The binder covered a patch of pyridoxamine 5'-phosphate oxidase where several strands met a helix and a proline-rich loop, a surface that mixed nonpolar side chains with basic ones.

Target sequence: MTLSHRPEAARGPEGTEAVPAALPGVTPGVAAFLTAPHAAVLTTLRQDGSPHLAPVRFTWDPGTGLVRVLTVRTARKARNLLASPGAATALCQVDGFRWVTLEGPAEVSDHPARVEEGVRRYAERYWSAPPNPPGRVVVELRVERVMSLNC

Starting design, a 64-residue minibinder: DEELAAKLIEKIFNRVEAAGVTSPNEQLETALDRLDELREEYGLSDKLYQAMRKSVFNVVMFMQ

Backbone model:
Amino acid sequence: MTLSHRPEAARGPEGTEAVPAALPGVTPGVAAFLTAPHAAVLTTLRQDGSPHLAPVRFTWDPGTGLVRVLTVRTARKARNLLASPGAATALCQVDGFRWVTLEGPAEVSDHPARVEEGVRRYAERYWSAPPNPPGRVVVELRVERVMSLNC
Amino acid sequence: DEELAAKLIEKIFNRVEAAGVTSPNEQLETALDRLDELREEYGLSDKLYQAMRKSVFNVVMFMQ
């Protein structure tokens, strides 16, 4: 299996503005960074407002503006979002001085088609099938804001 | 055998759930101990064992 080949991305201006479905803050450099097989940190809020941070693998879908994170329904990140669907959520991918923060409302789904789309995209990005533990679900973060540096 | 690996991963994490451990290191240790038992029981090849070992780490990440 070969790594995905993308055209060399031109660096564009970095932005912090809210990103609609067209995602104007996702420059070619940001898109390339989001495609390479990096891990990131996902932040969700507990019901008492305290933050939970966990390392995650994730995928970026430029067609829908969704970040997908596979997890299990009993994980703290999943429980936080099940208790507060649509809660403000953030994900940050860092590689040295390169980073991208993606923010927006998120929810959890166990719907087979939505989970399978997460599975397919995970395998493309990380070059291996994701684990399939009982209770596997997908977090879908609808990206509304993009902030980045040195992408 | 992908189907066998998936079934054994399920067995491994059913053991972790039954153990009631919540820290990531204890979950990992419990899962890897069970994988070692299944390695002997099913005669897992070195290649399959290493692939399942990586899958165990990823599932522990899912659980957080």
């Amino acid at each position: 299996m070969t790594l995905s080949h993308r055209p060399e991305a031109a660096r564009g201006p970095e932005g912090t503005e809210a990103v609609p479905a067209a995602l104007p803050g996702v420059t070619p450099g940001v898109a390339a960074f989001l495609t390479a097989p990096h891990a990131a940190v996902l932040t969700t809020l507990r019901q008492d407002g305290s933050p939970h941070l966990a390392p995650v693998r994730f995928t970026w879908d430029p067609g829908t503006g969704l970040v997908r994170v596979l997890t299990v329904r009993t994980a703290r990140k999943a429980r936080n979002l099940l208790a507060s669907p649509g809660a403000a959520t953030a994900l940050c991918q860092v590689d040295g001085f390169r980073w991208v923060t993606l923010e927006g409302p998120a929810e959890v789904s166990d719907h087979p088609a939505r989970v399978e789309e997460g599975v397919r995209r995970y395998a493309e990005r990380y070059w291996s099938a994701p684990p399939n533990p009982p209770g596997r679900v997908v977090v879908e973060l609808r990206v509304e804001r993009v902030m980045s540096l040195n992408c | 055998d992908e189907e066998l690996a998936a079934k054994l991963i399920e067995k491994i994490f059913n053991r972790v759930e039954a153990a009631g451990v919540t820290s990531p290191n204890e979950q990992l240790e419990t899962a890897l101990d069970r994988l070692d038992e299944l390695r002997e029981e099913y005669g897992l090849s070195d290649k399959l064992y290493q692939a399942m070992r990586k899958s165990v780490f990823n599932v522990v990440m899912f659980m957080q």

All structures and binding outcomes were predictions, untested by experiment. Each variant carried mutations in the binder and was compared with the working design, the best one so far.

The first variant had serine in place of Val59, a third-helix residue that rested on the target's Pro131. The predicted effect on binding was neutral. Serine only grazed the proline, while the binder's Met61 shifted from the target's Val56 to Arg57. Valine had apparently contributed little.

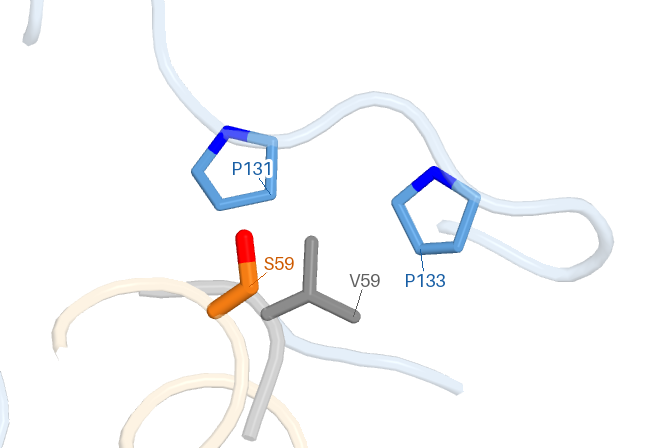
Serine (new side chain, orange) in place of Val59 (old, gray), beside the target's Pro131 and Pro133 (blue). Each close-up shows one of several predicted models, with close polar atoms joined by dashes; the description keeps to bonds found in a majority of the models.

Next came valines in place of Met61 and Phe62, with lysine in place of Gln64. On the target, Met61 had touched Pro55 and Val56, Phe62 had lain between the Leu70 strand and the proline-rich loop, and Gln64 had made backbone hydrogen bonds with His52 and Arg76. Together the mutations sharply lowered predicted affinity. No reliable bound structure emerged, and no single mutation could be blamed.

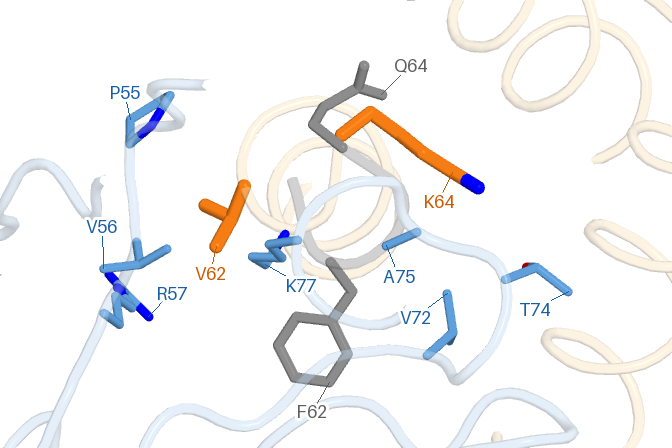
Valine in place of Phe62 and lysine in place of Gln64, overlaid on the earlier pose near the target's Pro55, Val72 and Lys77.

Methionine in place of Phe62 altered only the residue between strand and loop. The modelled grip was tighter than before, and this became the working design. Methionine kept the ring's contacts except Val72, which the binder's Met63 picked up, and the binder's Ile9 reached the target's Pro133. A flexible side chain probably let its neighbors settle closer.

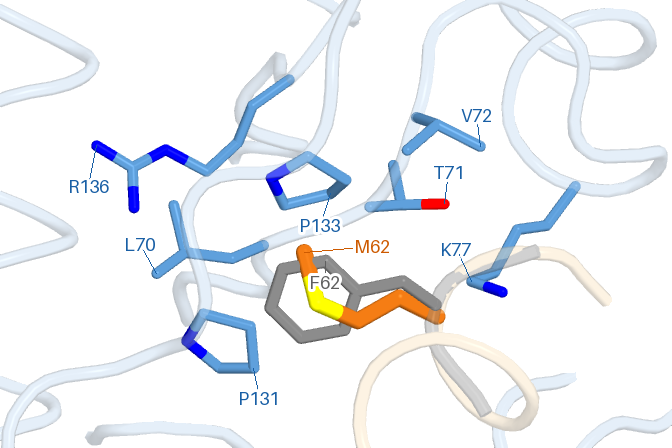
Methionine in place of Phe62, among the target's Leu70, Thr71, Pro131 and Pro133.

Tyrosine in place of Gln64 changed the terminal residue, which bonded to the target's His52 and Arg76. This variant was expected to bind far less avidly than the working design. It could not be placed with confidence; perhaps the bulky ring did not fit where those backbone bonds formed.

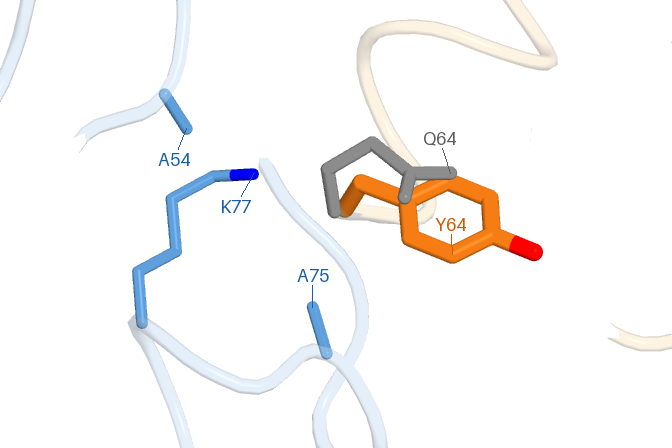
Tyrosine in place of Gln64, near the target's Ala54, Ala75 and Lys77.

Leucine was then put in place of Met61, which lay against the target's Pro55 and Arg57. The computed interaction lost strength. Leucine retained only Pro55, and the binder's Ile9 and Met63 lost their contacts, suggesting that methionine's longer reach helped seat the helix.

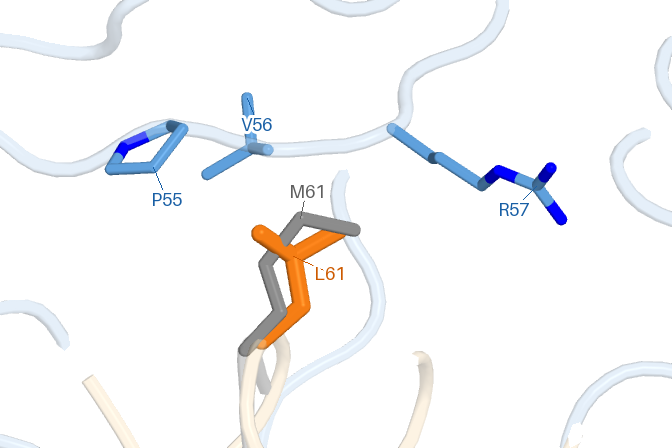
Leucine in place of Met61, beside the target's Pro55, Val56 and Arg57.

Valine in place of Ser55 enlarged a third-helix residue that only brushed the target's Pro131. The predicted effect on binding was negative. Valine met the proline more fully, but the binder's Ile9 left the target's Pro133, so the added bulk may have shifted the fit.

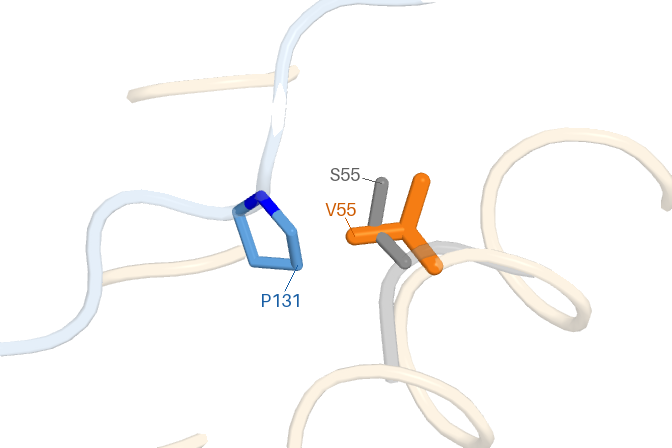
Valine in place of Ser55, next to the target's Pro131.

Another variant had tyrosines in place of Met62 and Gln64 and glycine in place of Met63, rewriting a stretch that touched the target's His52, Leu70 strand and proline-rich loop. These mutations greatly reduced predicted affinity. No dependable complex was found. Tyrosine at position 64 had done the same alone, so the cost of the other two was unknown.

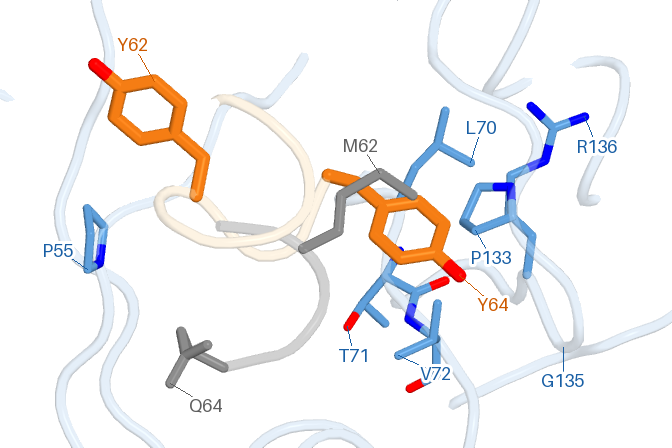
Tyrosines in place of Met62 and Gln64, overlaid on the earlier pose near the target's Pro55, Leu70 and Pro133.

Leucine in place of Val59 lengthened a side chain that by now touched the target's Pro131 and Pro133. The modelled grip was much tighter, and the mutation was carried forward. Leucine held both prolines, and although the binder's Met62 left the target's Arg136, Phe13 of the binder's first helix gained the target's Val72, Pro133 and Pro134. The benefit probably came from engaging that helix more fully.

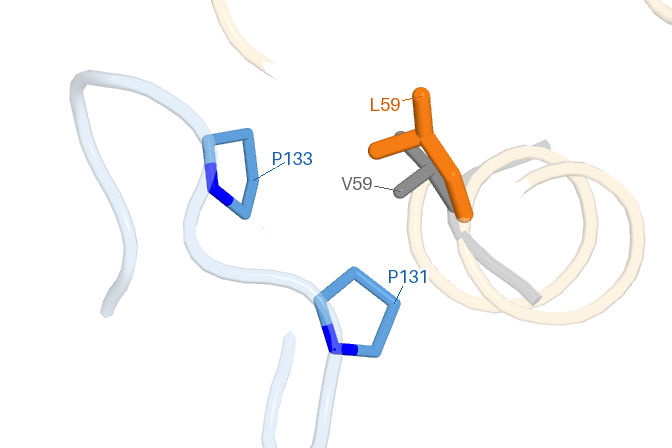
Leucine in place of Val59, against the target's Pro131 and Pro133.

Phenylalanine was tried in place of Ser55, which still skimmed the target's Pro131. The variant was expected to bind less avidly than the working design. The ring lay against the target's Pro130 and Pro131, so contacts alone did not explain the loss. As with valine, a larger nonpolar residue seemed unsuited here.

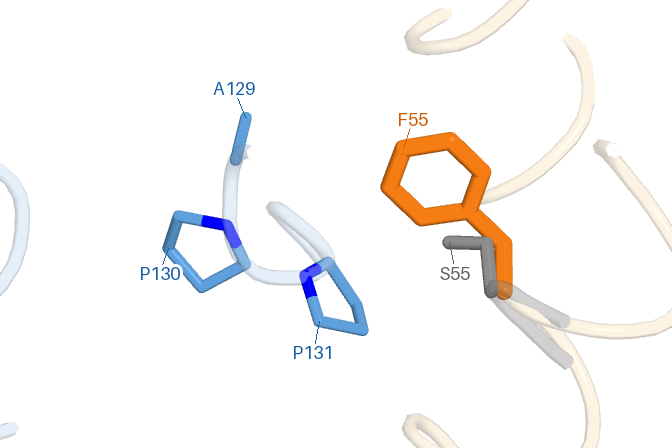
Phenylalanine in place of Ser55, by the target's Ala129, Pro130 and Pro131.

Tyrosine in place of Glu10, glutamate in place of Asn58 and serine in place of Met62 came together. On the target, Glu10 had touched Pro134, Asn58 had touched Arg57 and Pro131, and Met62 had bridged strand and loop. The computed interaction lost much of its strength. Tyr10 kept its contact, and Glu58 gained a salt bridge to the target's Arg57 and a hydrogen bond to its Tyr122, but Ser62 retained only backbone bonds. Lost nonpolar packing plausibly outweighed the polar gains.

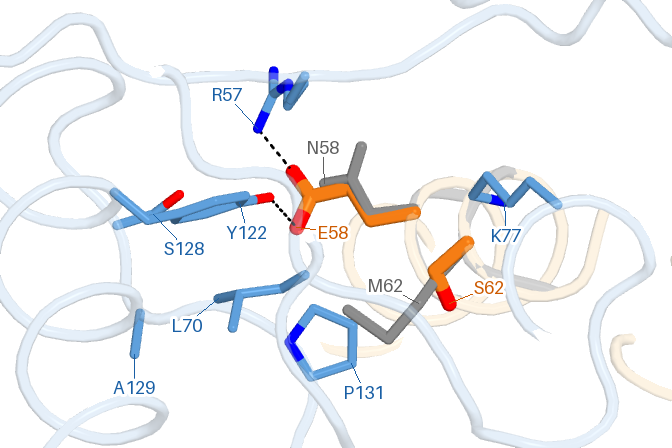
Serine in place of Met62 and glutamate in place of Asn58, with the target's Arg57, Leu70 and Tyr122.

Leucine in place of Met62 changed that bridging residue alone. Its predicted effect on binding was negative. Leucine held the target's strand and Pro131 but missed Pro133, probably because it was too short to span the site.

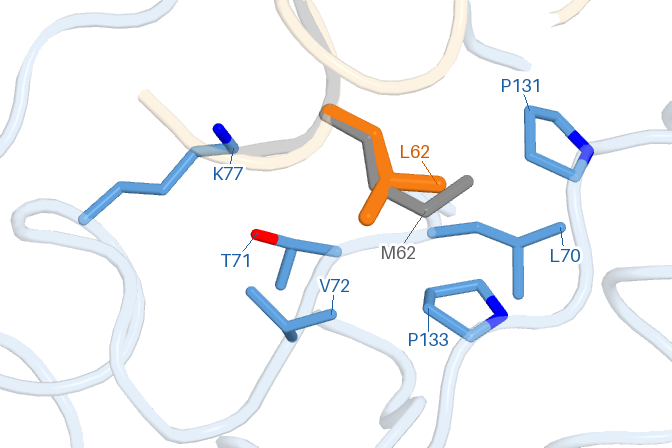
Leucine in place of Met62, among the target's Leu70, Val72, Pro131 and Pro133.

The next variant had glycine in place of Phe13, proline in place of Ser55 and isoleucine in place of Gln64. The old residues had respectively covered the target's Val72, Pro133 and Pro134, grazed Pro131, and bonded to His52 and Arg76. The combination lowered predicted affinity steeply. Gly13 made no lasting contact and Ile64 lost the backbone bonds, while proline may have strained the helix. Any of these could have contributed.

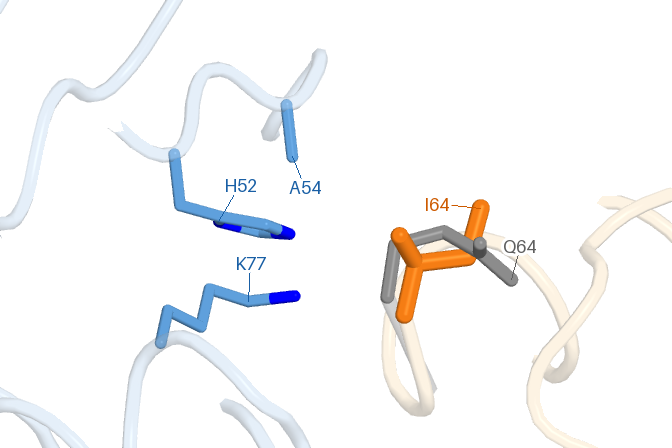
Isoleucine in place of Gln64, near the target's His52, Ala54 and Lys77.

Isoleucine in place of Met62 put a branched side chain where methionine joined the target's strand and loop. The modelled grip was looser than before. Contact with the target's Val72 and Pro131 disappeared, again suggesting that a shorter, branched residue could not cover the whole site.

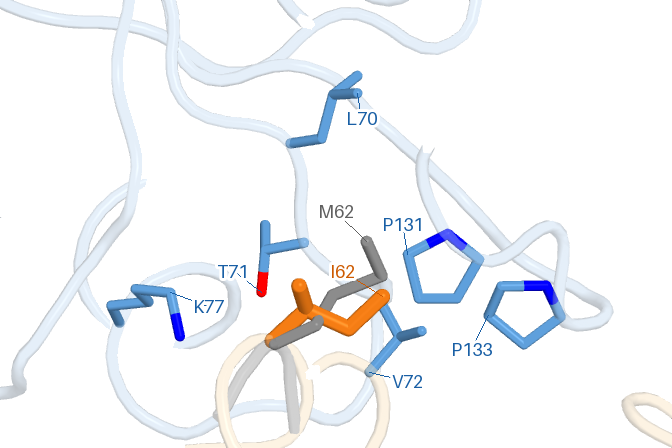
Isoleucine in place of Met62, among the target's Leu70, Val72, Pro131 and Pro133.

Arginine in place of Glu2, aspartate in place of Ala6 and glutamate in place of Leu48 changed residues with no persistent target contact, two in the first helix and one in the third. The variant was expected to bind more avidly, and all three entered the working design. Asp6 lay against the target's Asn132 and hydrogen-bonded to it, Arg2 brushed the target's Ala129 and Pro130, and Glu48 stayed clear. The new bond was a plausible cause, though no variant isolated it.

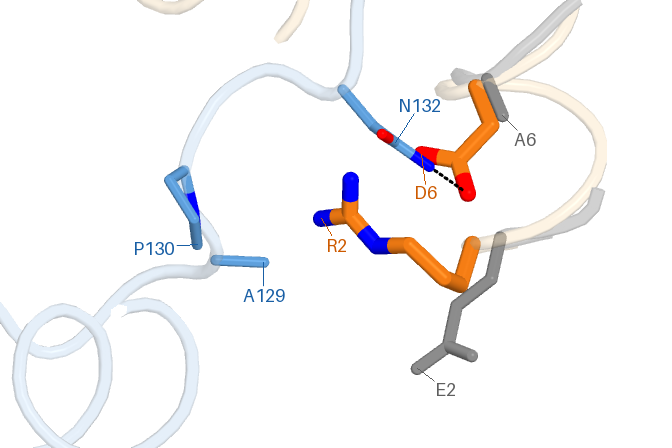
Aspartate in place of Ala6 and arginine in place of Glu2, by the target's Ala129, Pro130 and Asn132.

Asparagine in place of Asp6, isoleucine in place of Phe13 and glutamate in place of Met61 followed. On the target, Asp6 had held Asn132, Phe13 had covered Val72, Pro133 and Pro134, and Met61 had touched Pro55 and Val56. The computed interaction weakened. Asn6 lost the hydrogen bond and Ile13 reached only Pro133, losses that a salt bridge from Glu61 to the target's Arg57 apparently did not repay.

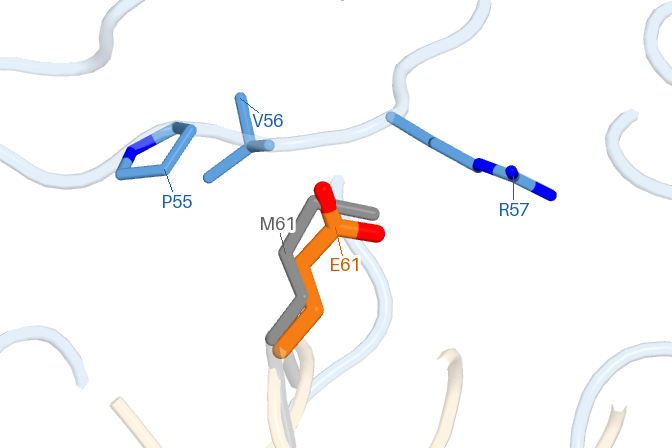
Glutamate in place of Met61, beside the target's Pro55, Val56 and Arg57.

Threonine in place of Ile9, tyrosine in place of Glu10 and leucine in place of Asn58 altered residues lining the target's Pro131, Pro133 and Pro134. The predicted effect on binding was neutral. Thr9 gave up the target's Pro131, Tyr10 kept Pro134 and Leu58 added Arg57, so a loss and a gain may have cancelled.

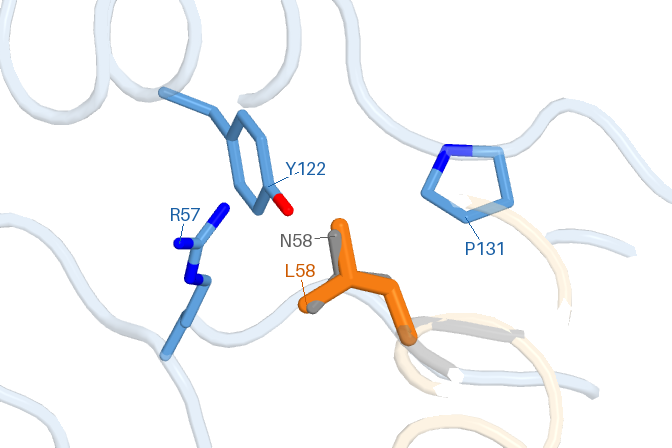
Leucine in place of Asn58, near the target's Arg57, Tyr122 and Pro131.

Valine in place of Thr30, a second-helix residue off the interface, left predicted affinity about unchanged. Valine likewise made no lasting contact, and a closer approach of the binder's Arg2 to the target's Ala129 seemed to matter little.

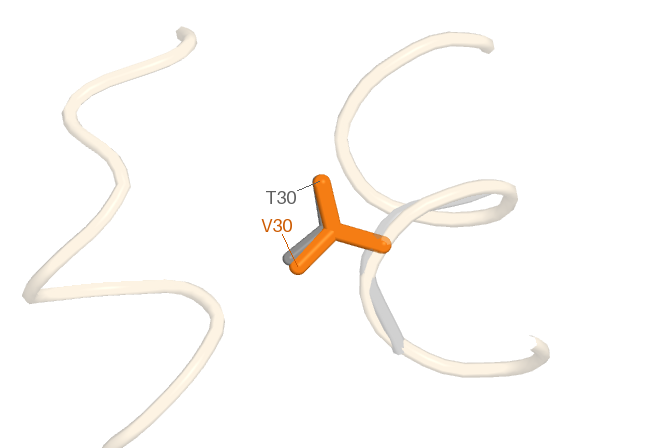
Valine in place of Thr30, with no target residue near enough to draw.

Isoleucine was put in place of Leu59, which rested on the target's Pro131 and Pro133. The modelled grip was far looser. Both prolines stayed in contact, but the binder's Asp6, Ile9 and Phe13 lost packing against the target's Asn132, Pro133 and Val72, respectively. Branching next to the backbone, as in valine, probably kept the first helix from seating fully.

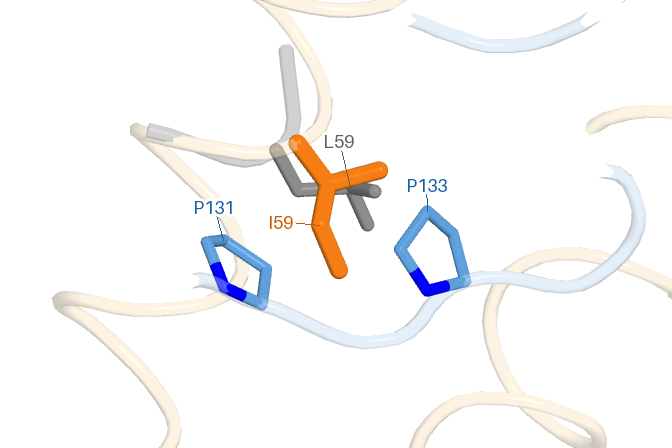
Isoleucine in place of Leu59, against the target's Pro131 and Pro133.

Lysine in place of Arg2 preserved the charge of a residue that skimmed the target's Ala129 and Pro130. The computed interaction kept about the same strength, and arginine was retained. Lysine made no persistent contact, implying that this light touch added little.

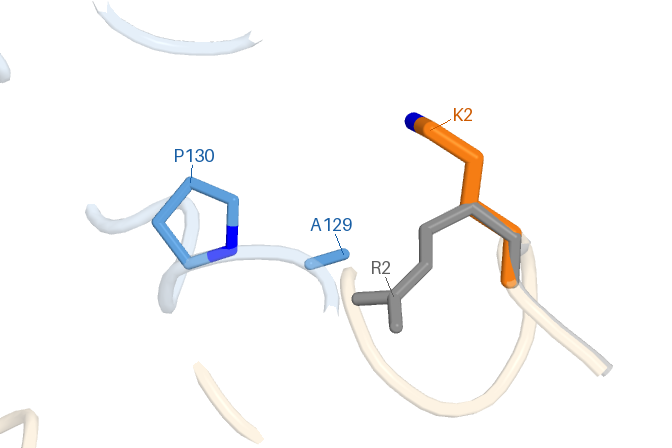
Lysine in place of Arg2, near the target's Ala129 and Pro130.

The best design overall differed from the start in having Arg2, Asp6, Glu48, Leu59 and Met62. Its interface was modelled with confidence, and its predicted binding was far better.

Final design: DRELADKLIEKIFNRVEAAGVTSPNEQLETALDRLDELREEYGLSDKEYQAMRKSVFNLVMMMQ

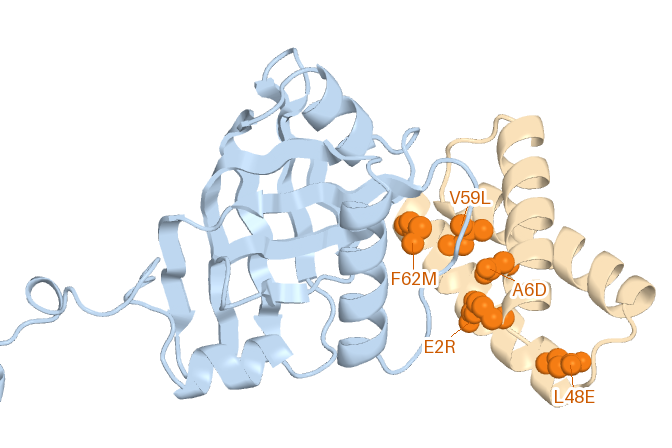
The final complex, with the target pale blue, the binder pale orange and the side chains that differ from the start as orange spheres.

The predictions favored a binder that laid two helices against the target's proline-rich loop and adjoining strands. In the binder's third helix, they preferred leucine at 59, long, unbranched methionines at 61 and 62, and a small serine at 55, with the terminal Gln64 making backbone hydrogen bonds. In the first helix, Ile9 and Phe13 supplied nonpolar contact and Asp6 a hydrogen bond, although none was tested alone. The predictions disfavored isoleucine at 59, leucine at 61, branched or aromatic residues at 62, larger nonpolar residues at 55 and tyrosine at 64. Salt bridges to the target's Arg57 did not rescue variants that gave up nonpolar packing.